# Fitting a minibinder to the helical surface of KhpA

The surface that this binder covers is mostly helical. Leucines, valine, isoleucine and alanines give it a nonpolar character, and it also presents a histidine, a glycine, arginines and a short stretch of loop. It belongs to KhpA, an RNA-binding protein from Actinomycetes, and the sequence shown may be just one domain.

Target sequence: MLADALEHLVRGIVDNPDDVTVNSRSLRRGELLEVRVNPEDLGRVIGRSGRTARALRTVVSALANGPVRVDVVDTDRR

The binder has 91 residues and meets the target chiefly through its second and third helices.

Starting binder sequence: MMTKLEKLAKVAKEAAKIVEKYDPMYAEMFKKLAEAAEAGKESYDDLLDAVVVVHKLVKNILGEDVAKAIDKVYEEEDPEIAEQHKKLLAQ

Co-folded model of the target and the binder:
């Protein structure tokens, strides 16, 4: 549910939508969403000073009516 | 009379009405952002950035005409929000 919404948002931002995946992990304090994108799109998803990534977190937190962690995974480092 | 958060919540609710007939997922995103603004759960800057991201998605997926209809709502409700939104979109 949240993962599908976040995937939809990120696919609308990037140049390589077919490379977007979002994985959900359950943590003790809530849900973690891990976003993977084409390395060429990392800058678009993170945004200047991390503003885009923070905006994505704000949207999904609002959808969940609570805190959600969002992590944009740097595929250049694995 | 209205705070910036209250104005942003109003703008987001009106945007939700516009997009609802196209795709209820986008409408729900705007509605939930408006609720977060009313509840004081997020800062104005974070919520404005979030509204901009959803608006960019609307433009890219639903098309320019739908995005422009939302732009008119921003201008009618609060020209200051409209100006801030335009600056963020240009980034």

None of these binders has been made or assayed, so structures and binding effects alike are predictions. Each mutant carries one mutation in the binder and is compared with the parent sequence, meaning the best design up to that point.

## 1. E42V

Q: Binder E42, in a loop, forms a salt bridge with target R57 and rests against target T58. After the E42V mutation, does predicted binding go down?

A: No, it goes up instead, and E42V is carried forward. Valine gives up the salt bridge and only grazes target T58, while binder M25 and M29 both gain contact with target A5. A better seating of helix 2 may outweigh the lost charge pair.

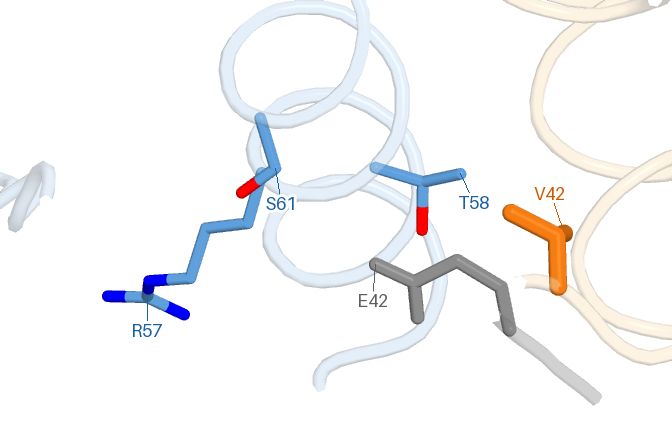
E42V beside target R57, T58 and S61, with the old side chain in gray, the new one in orange and target residues in blue. Dashes in these pictures mark polar contacts in a single prediction; the text goes by what most predictions agree on, which may be fewer bonds.

## 2. N60H

Q: Binder N60, on helix 3, hydrogen-bonds to the backbone of target G12. Does N60H compromise predicted binding relative to the parent sequence?

A: No, it roughly matches it, and N60 stays. Histidine lies against target G12 without the hydrogen bond, while binder K41 picks one up with target N65. The gains and the loss may cancel.

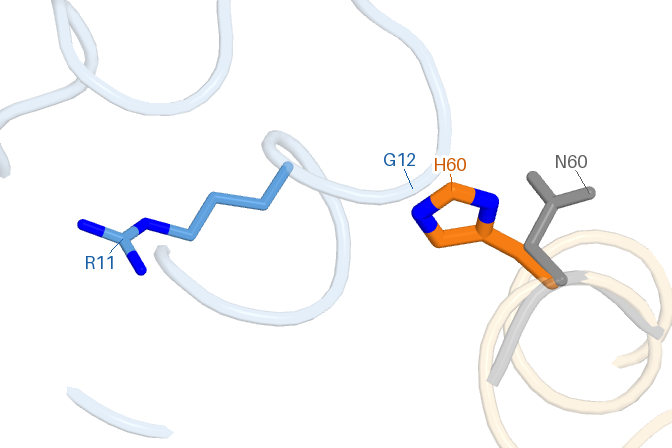
N60H with target R11 and G12.

## 3. D49A

Q: Binder D49, on helix 3, touches target R51 and forms a salt bridge with it. If D49A were the only difference from the parent sequence, would modelled binding remain the same?

A: Yes, it would stay about the same, so the mutation is not kept. Alanine makes only faint contact with target A55. The salt bridge seems to add little, perhaps because water solvates the separated charges nearly as well.

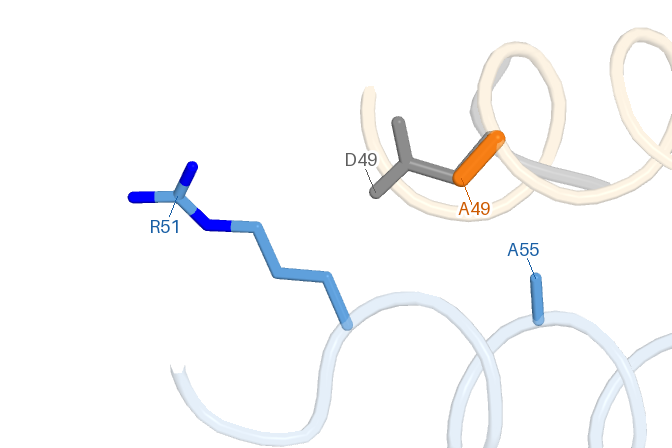
D49A with target R51 and A55.

## 4. A36F

Q: Binder A36, on helix 2, just reaches target A62. Is the A36F mutant expected to keep, gain or lose binding?

A: It is expected to gain binding, and A36F joins E42V in the parent sequence. The ring spreads over target S61, A62 and N65, where the helix gives way to a loop. Binder K41 gains a hydrogen bond to target N65, while binder N60 loses its bond to target G12. The likely benefit is that phenylalanine buries surface a methyl group cannot reach.

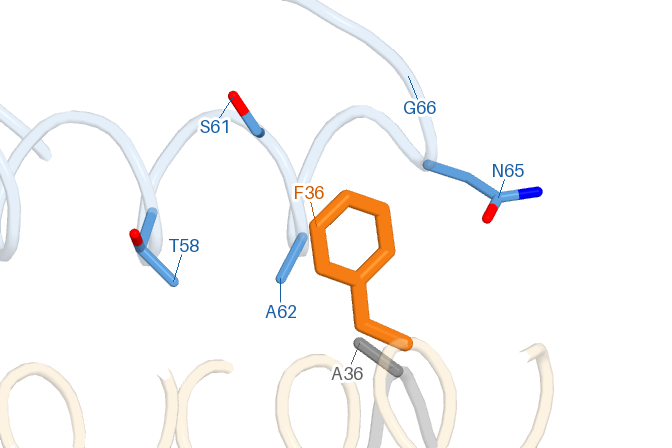
A36F with target T58, S61, A62, N65 and G66.

## 5. A50W

Q: Binder A50, on helix 3, sits against target T58. After the A50W mutation, does computed binding go down?

A: Yes, it drops sharply, and alanine stays. Tryptophan reaches target L9, A55 and V59, and contacts shift elsewhere: target H8, for instance, now hydrogen-bonds to binder D23 in place of binder Y26. Nonpolar neighbours ordinarily suit tryptophan, so the trouble is probably its size, which may keep the helices from seating closely.

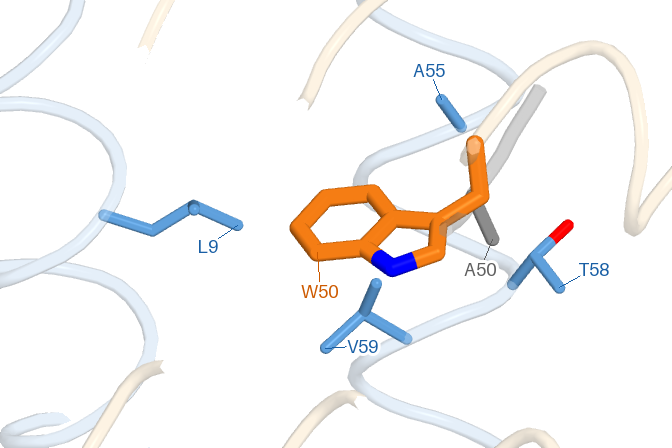
A50W with target L9, A55, T58 and V59.

## 6. D49E

Q: Binder D49 pairs with target R51, and glutamate offers the same charge on a longer arm. Does D49E compromise predicted binding relative to the parent sequence?

A: No, the two are about level, and D49 remains. Glutamate touches target R51 without forming the salt bridge, and binder Q91 gains a hydrogen bond to that arginine. As with alanine here, the charge pair appears dispensable.

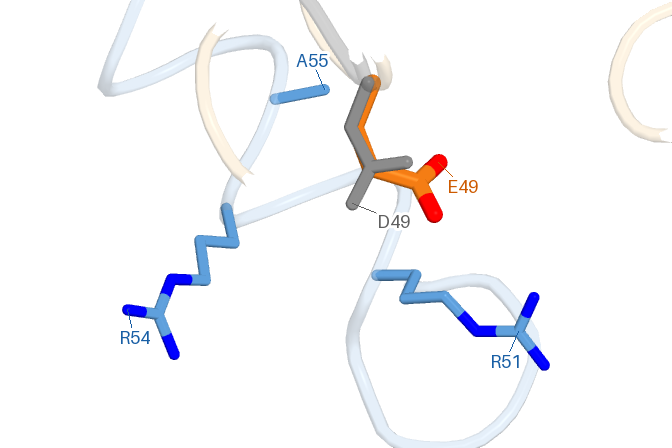
D49E with target R51, R54 and A55.

## 7. L57Y

Q: Binder L57, on helix 3, lies against target L9 and G12. If L57Y were the only difference from the parent sequence, would predicted binding remain the same?

A: No, it would decrease, so the mutation is dropped. Tyrosine keeps both contacts and adds target H8, but binder Y26 loses both its packing and its hydrogen bond with that histidine. The ring may crowd out its neighbour, a cost that gains at binder V54 and N60 apparently do not repay.

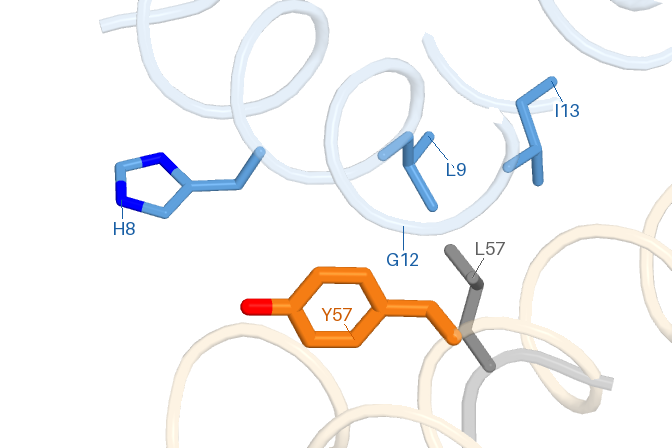
L57Y with target H8, L9, G12 and I13.

## 8. L57A

Q: Take that same binder leucine, against target L9 and G12, and shorten it to alanine. Is the L57A mutant expected to keep, gain or lose binding?

A: It is expected to gain binding, and the parent sequence becomes E42V+A36F+L57A. Alanine touches only target G12. Binder Y26 now reaches target L9, and binder D23 settles against target H8, taking over the tyrosine's hydrogen bond. Together with L57Y, this suggests that a small residue opposite the target's glycine lets the surrounding side chains fit better.

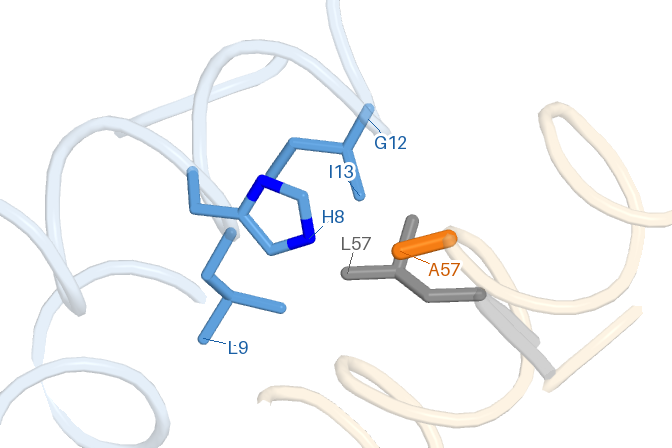
L57A with target H8, L9, G12 and I13.

## 9. Y26L

Q: Binder Y26, on helix 2, contacts target H8 and L9. After the Y26L mutation, does modelled binding go down?

A: No, it stays about level, and tyrosine is retained. Leucine holds on to target H8 but misses target L9, which also loses contact with binder V54. An aromatic ring does not seem essential at this position.

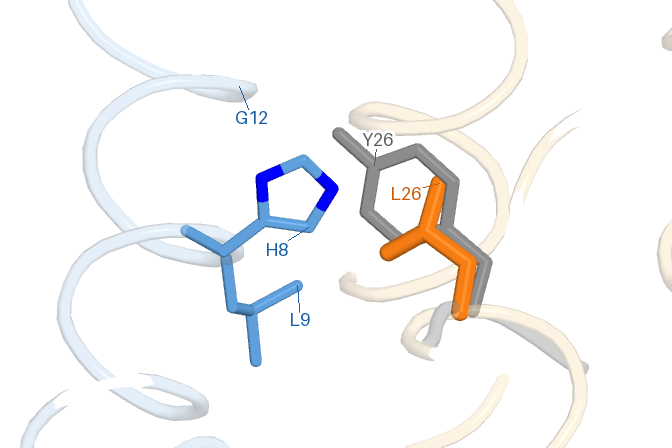
Y26L with target H8, L9 and G12.

## 10. E28L

Q: Binder E28, on helix 2, only brushes target L63. Does E28L compromise computed binding relative to the parent sequence?

A: No, it about matches it, and E28 stays. The new leucine makes fuller contact with target L63, a chemically suitable partner. That contact may be too peripheral to make a difference.

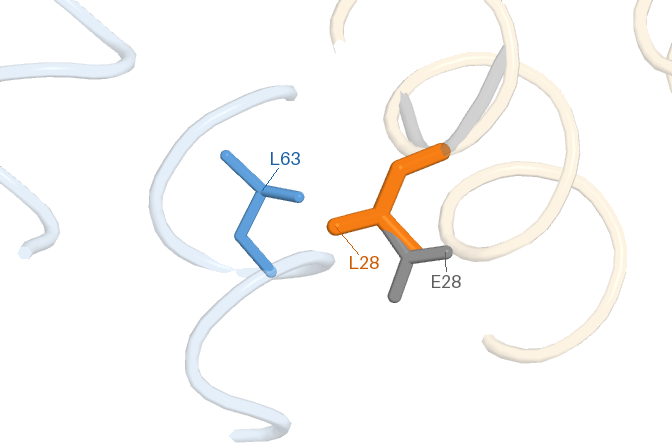
E28L with target L63.

## 11. I61R

Q: Binder I61, on helix 3, rests on target G12. If I61R were the only difference from the parent sequence, would predicted binding remain the same?

A: Yes, more or less, and the mutation is not adopted. Arginine still covers target G12 but brings its positive charge near target R11, and binder V54 loses contact with target L9. Flexible side chains and surrounding water may soften the repulsion.

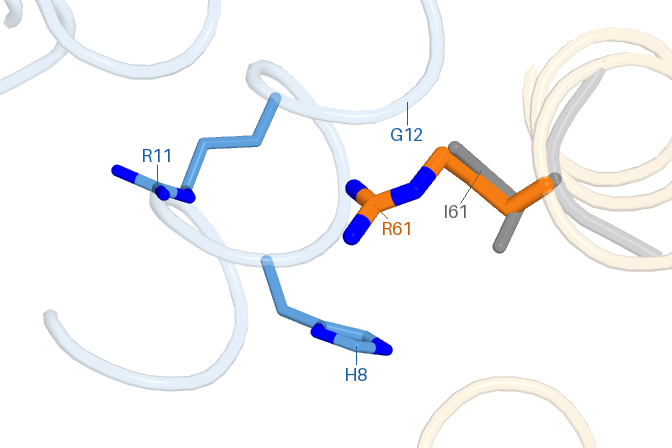
I61R with target H8, R11 and G12.

## 12. D23E

Q: Binder D23, in a loop, touches target H8 and hydrogen-bonds to it. Is the D23E mutant expected to keep, gain or lose binding?

A: It is expected to keep it, leaving the parent sequence unchanged. Glutamate preserves both interactions with the histidine, although binder Y26 slips off target L9. The loop can apparently present a carboxylate on either length of side chain.

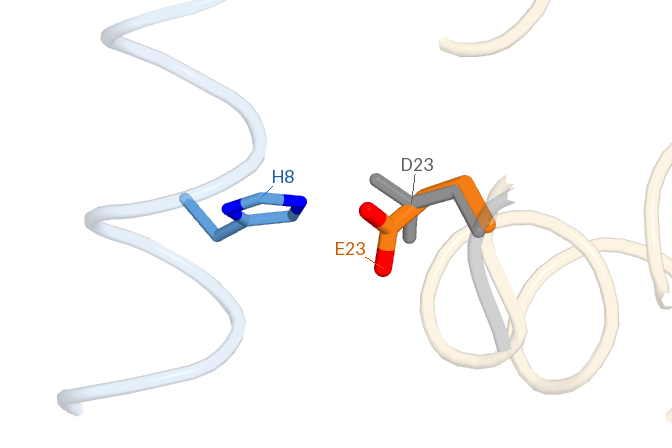
D23E with target H8.

## 13. I61Q

Q: Return to binder I61 and its contact with target G12. After the I61Q mutation, does predicted binding go down?

A: No, it holds roughly steady, and isoleucine stays. Glutamine also lies against target G12. Since nonpolar, charged and neutral polar residues all fare alike, this contact probably depends little on the chemistry of the side chain's tip.

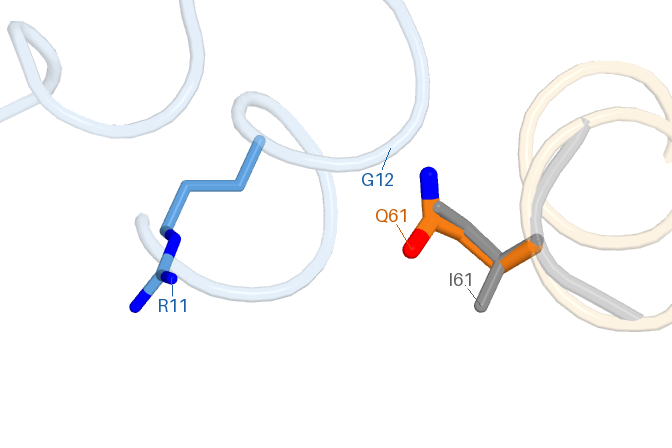
I61Q with target R11 and G12.

## 14. Y26F

Q: Binder Y26 lies against target H8 and L9, and phenylalanine is the same side chain without the hydroxyl. Does Y26F compromise modelled binding relative to the parent sequence?

A: No, it comes out about equal, and Y26 remains. Phenylalanine keeps both contacts, and binder M25 gains one with target D4. The hydroxyl makes no hydrogen bond to the target in this parent sequence, which may be why it is not missed.

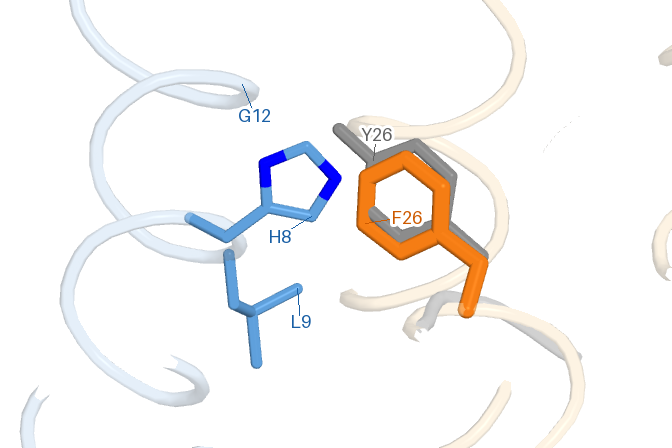
Y26F with target H8, L9 and G12.

## 15. K32G

Q: Binder K32, on helix 2, stretches across target A62 and L63. If K32G were the only difference from the parent sequence, would computed binding remain the same?

A: Yes, approximately, and lysine is retained. Glycine scarcely reaches target A62, and binder Y26 loses contact with target L9. Removing packing and placing glycine in a helix would usually carry a cost, so the contacts do not explain this tolerance.

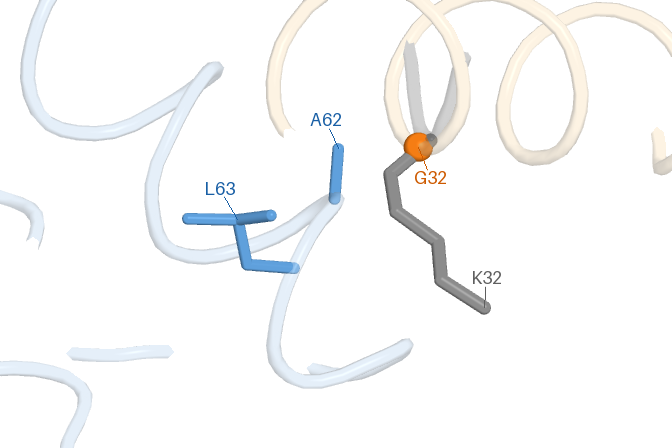
K32G with target A62 and L63.

## 16. D49A

Q: Binder D49 still forms its salt bridge with target R51, now in a parent sequence that also includes A36F and L57A. In this setting, is the D49A mutant expected to keep, gain or lose binding?

A: It is expected to keep it, and again the mutation is left out. Alanine only skims target R51 and A55. The same outcome in two backgrounds strengthens the inference that this salt bridge contributes little.

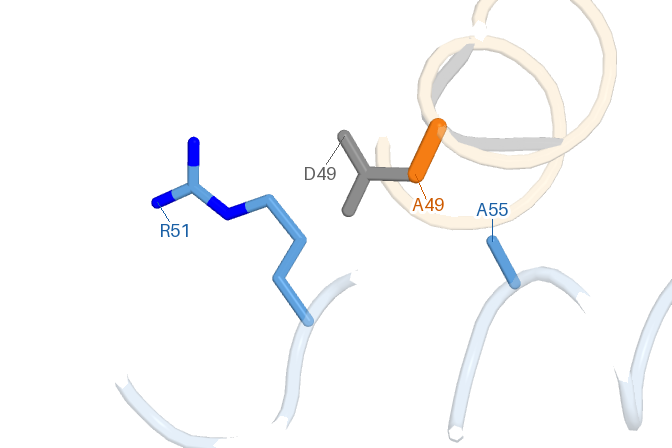
D49A with target R51 and A55.

## 17. A50Y

Q: Binder A50 still sets its methyl group against target T58. After the A50Y mutation, does predicted binding go down?

A: Yes, it falls steeply, and the mutation is rejected. Tyrosine contacts target R54, A55 and T58 and hydrogen-bonds to that threonine. Binder M25, Y26 and E28 also gain contacts, but binder L33 comes away from target T58 and A62, and binder F36 from target S61. As with tryptophan, a large ring probably acts as a wedge.

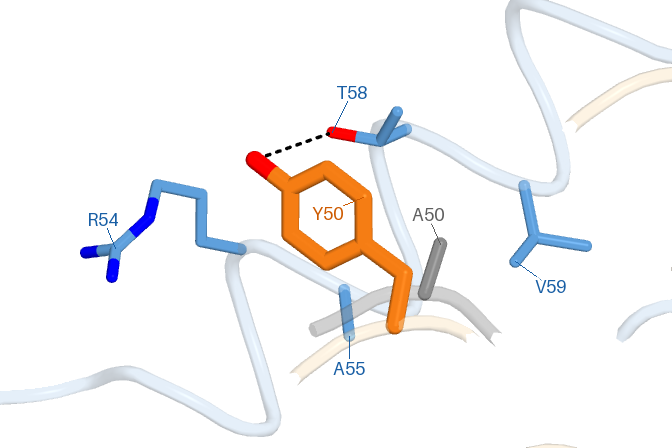
A50Y with target R54, A55, T58 and V59.

## What this target wants from a binder

The best design of the series is E42V+A36F+L57A. Its predicted binding is far better than that of the start, and its interface is modelled with confidence.

Final binder sequence: MMTKLEKLAKVAKEAAKIVEKYDPMYAEMFKKLAEFAEAGKVSYDDLLDAVVVVHKAVKNILGEDVAKAIDKVYEEEDPEIAEQHKKLLAQ

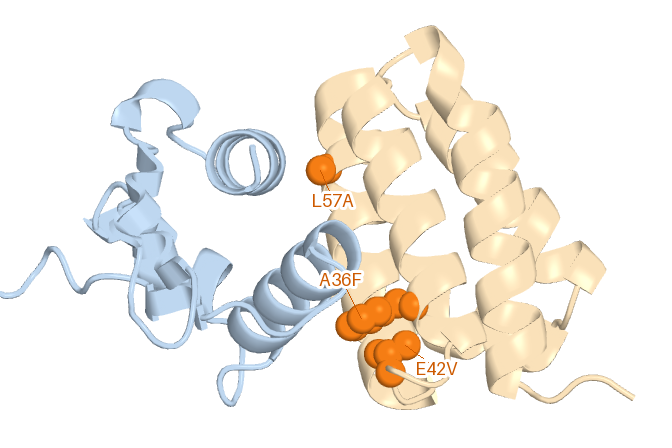
The final complex, with the target in pale blue, the binder in pale orange and the side chains changed by E42V+A36F+L57A as orange spheres.

The predictions favor a closely fitting nonpolar face. Binder M25, Y26, M29, L33, V53 and V54 cover a patch that includes target A5, H8, L9, I13, V59 and L63. Around them, binder D23, K41, D46 and N60 make polar contacts with target H8, N65, R54 and the G12 backbone, respectively. Most of these positions are not varied here, so their roles rest on the modelled structure alone.

The clearest preferences concern size. The predictions favor a large nonpolar side chain, phenylalanine, at binder position 36, over target S61, A62 and N65. They favor alanine at binder positions 50 and 57, opposite target T58 and G12, and valine over glutamate at binder position 42, even at the price of a salt bridge. Binder positions 23, 26, 28, 32, 49, 60 and 61 tolerate the individual mutations tried, without improving.

The thing to avoid is aromatic bulk on helix 3 at position 57 and, above all, at position 50. Rings there reach more of the target, yet predicted binding falls, probably because they disturb the fit of the residues around them.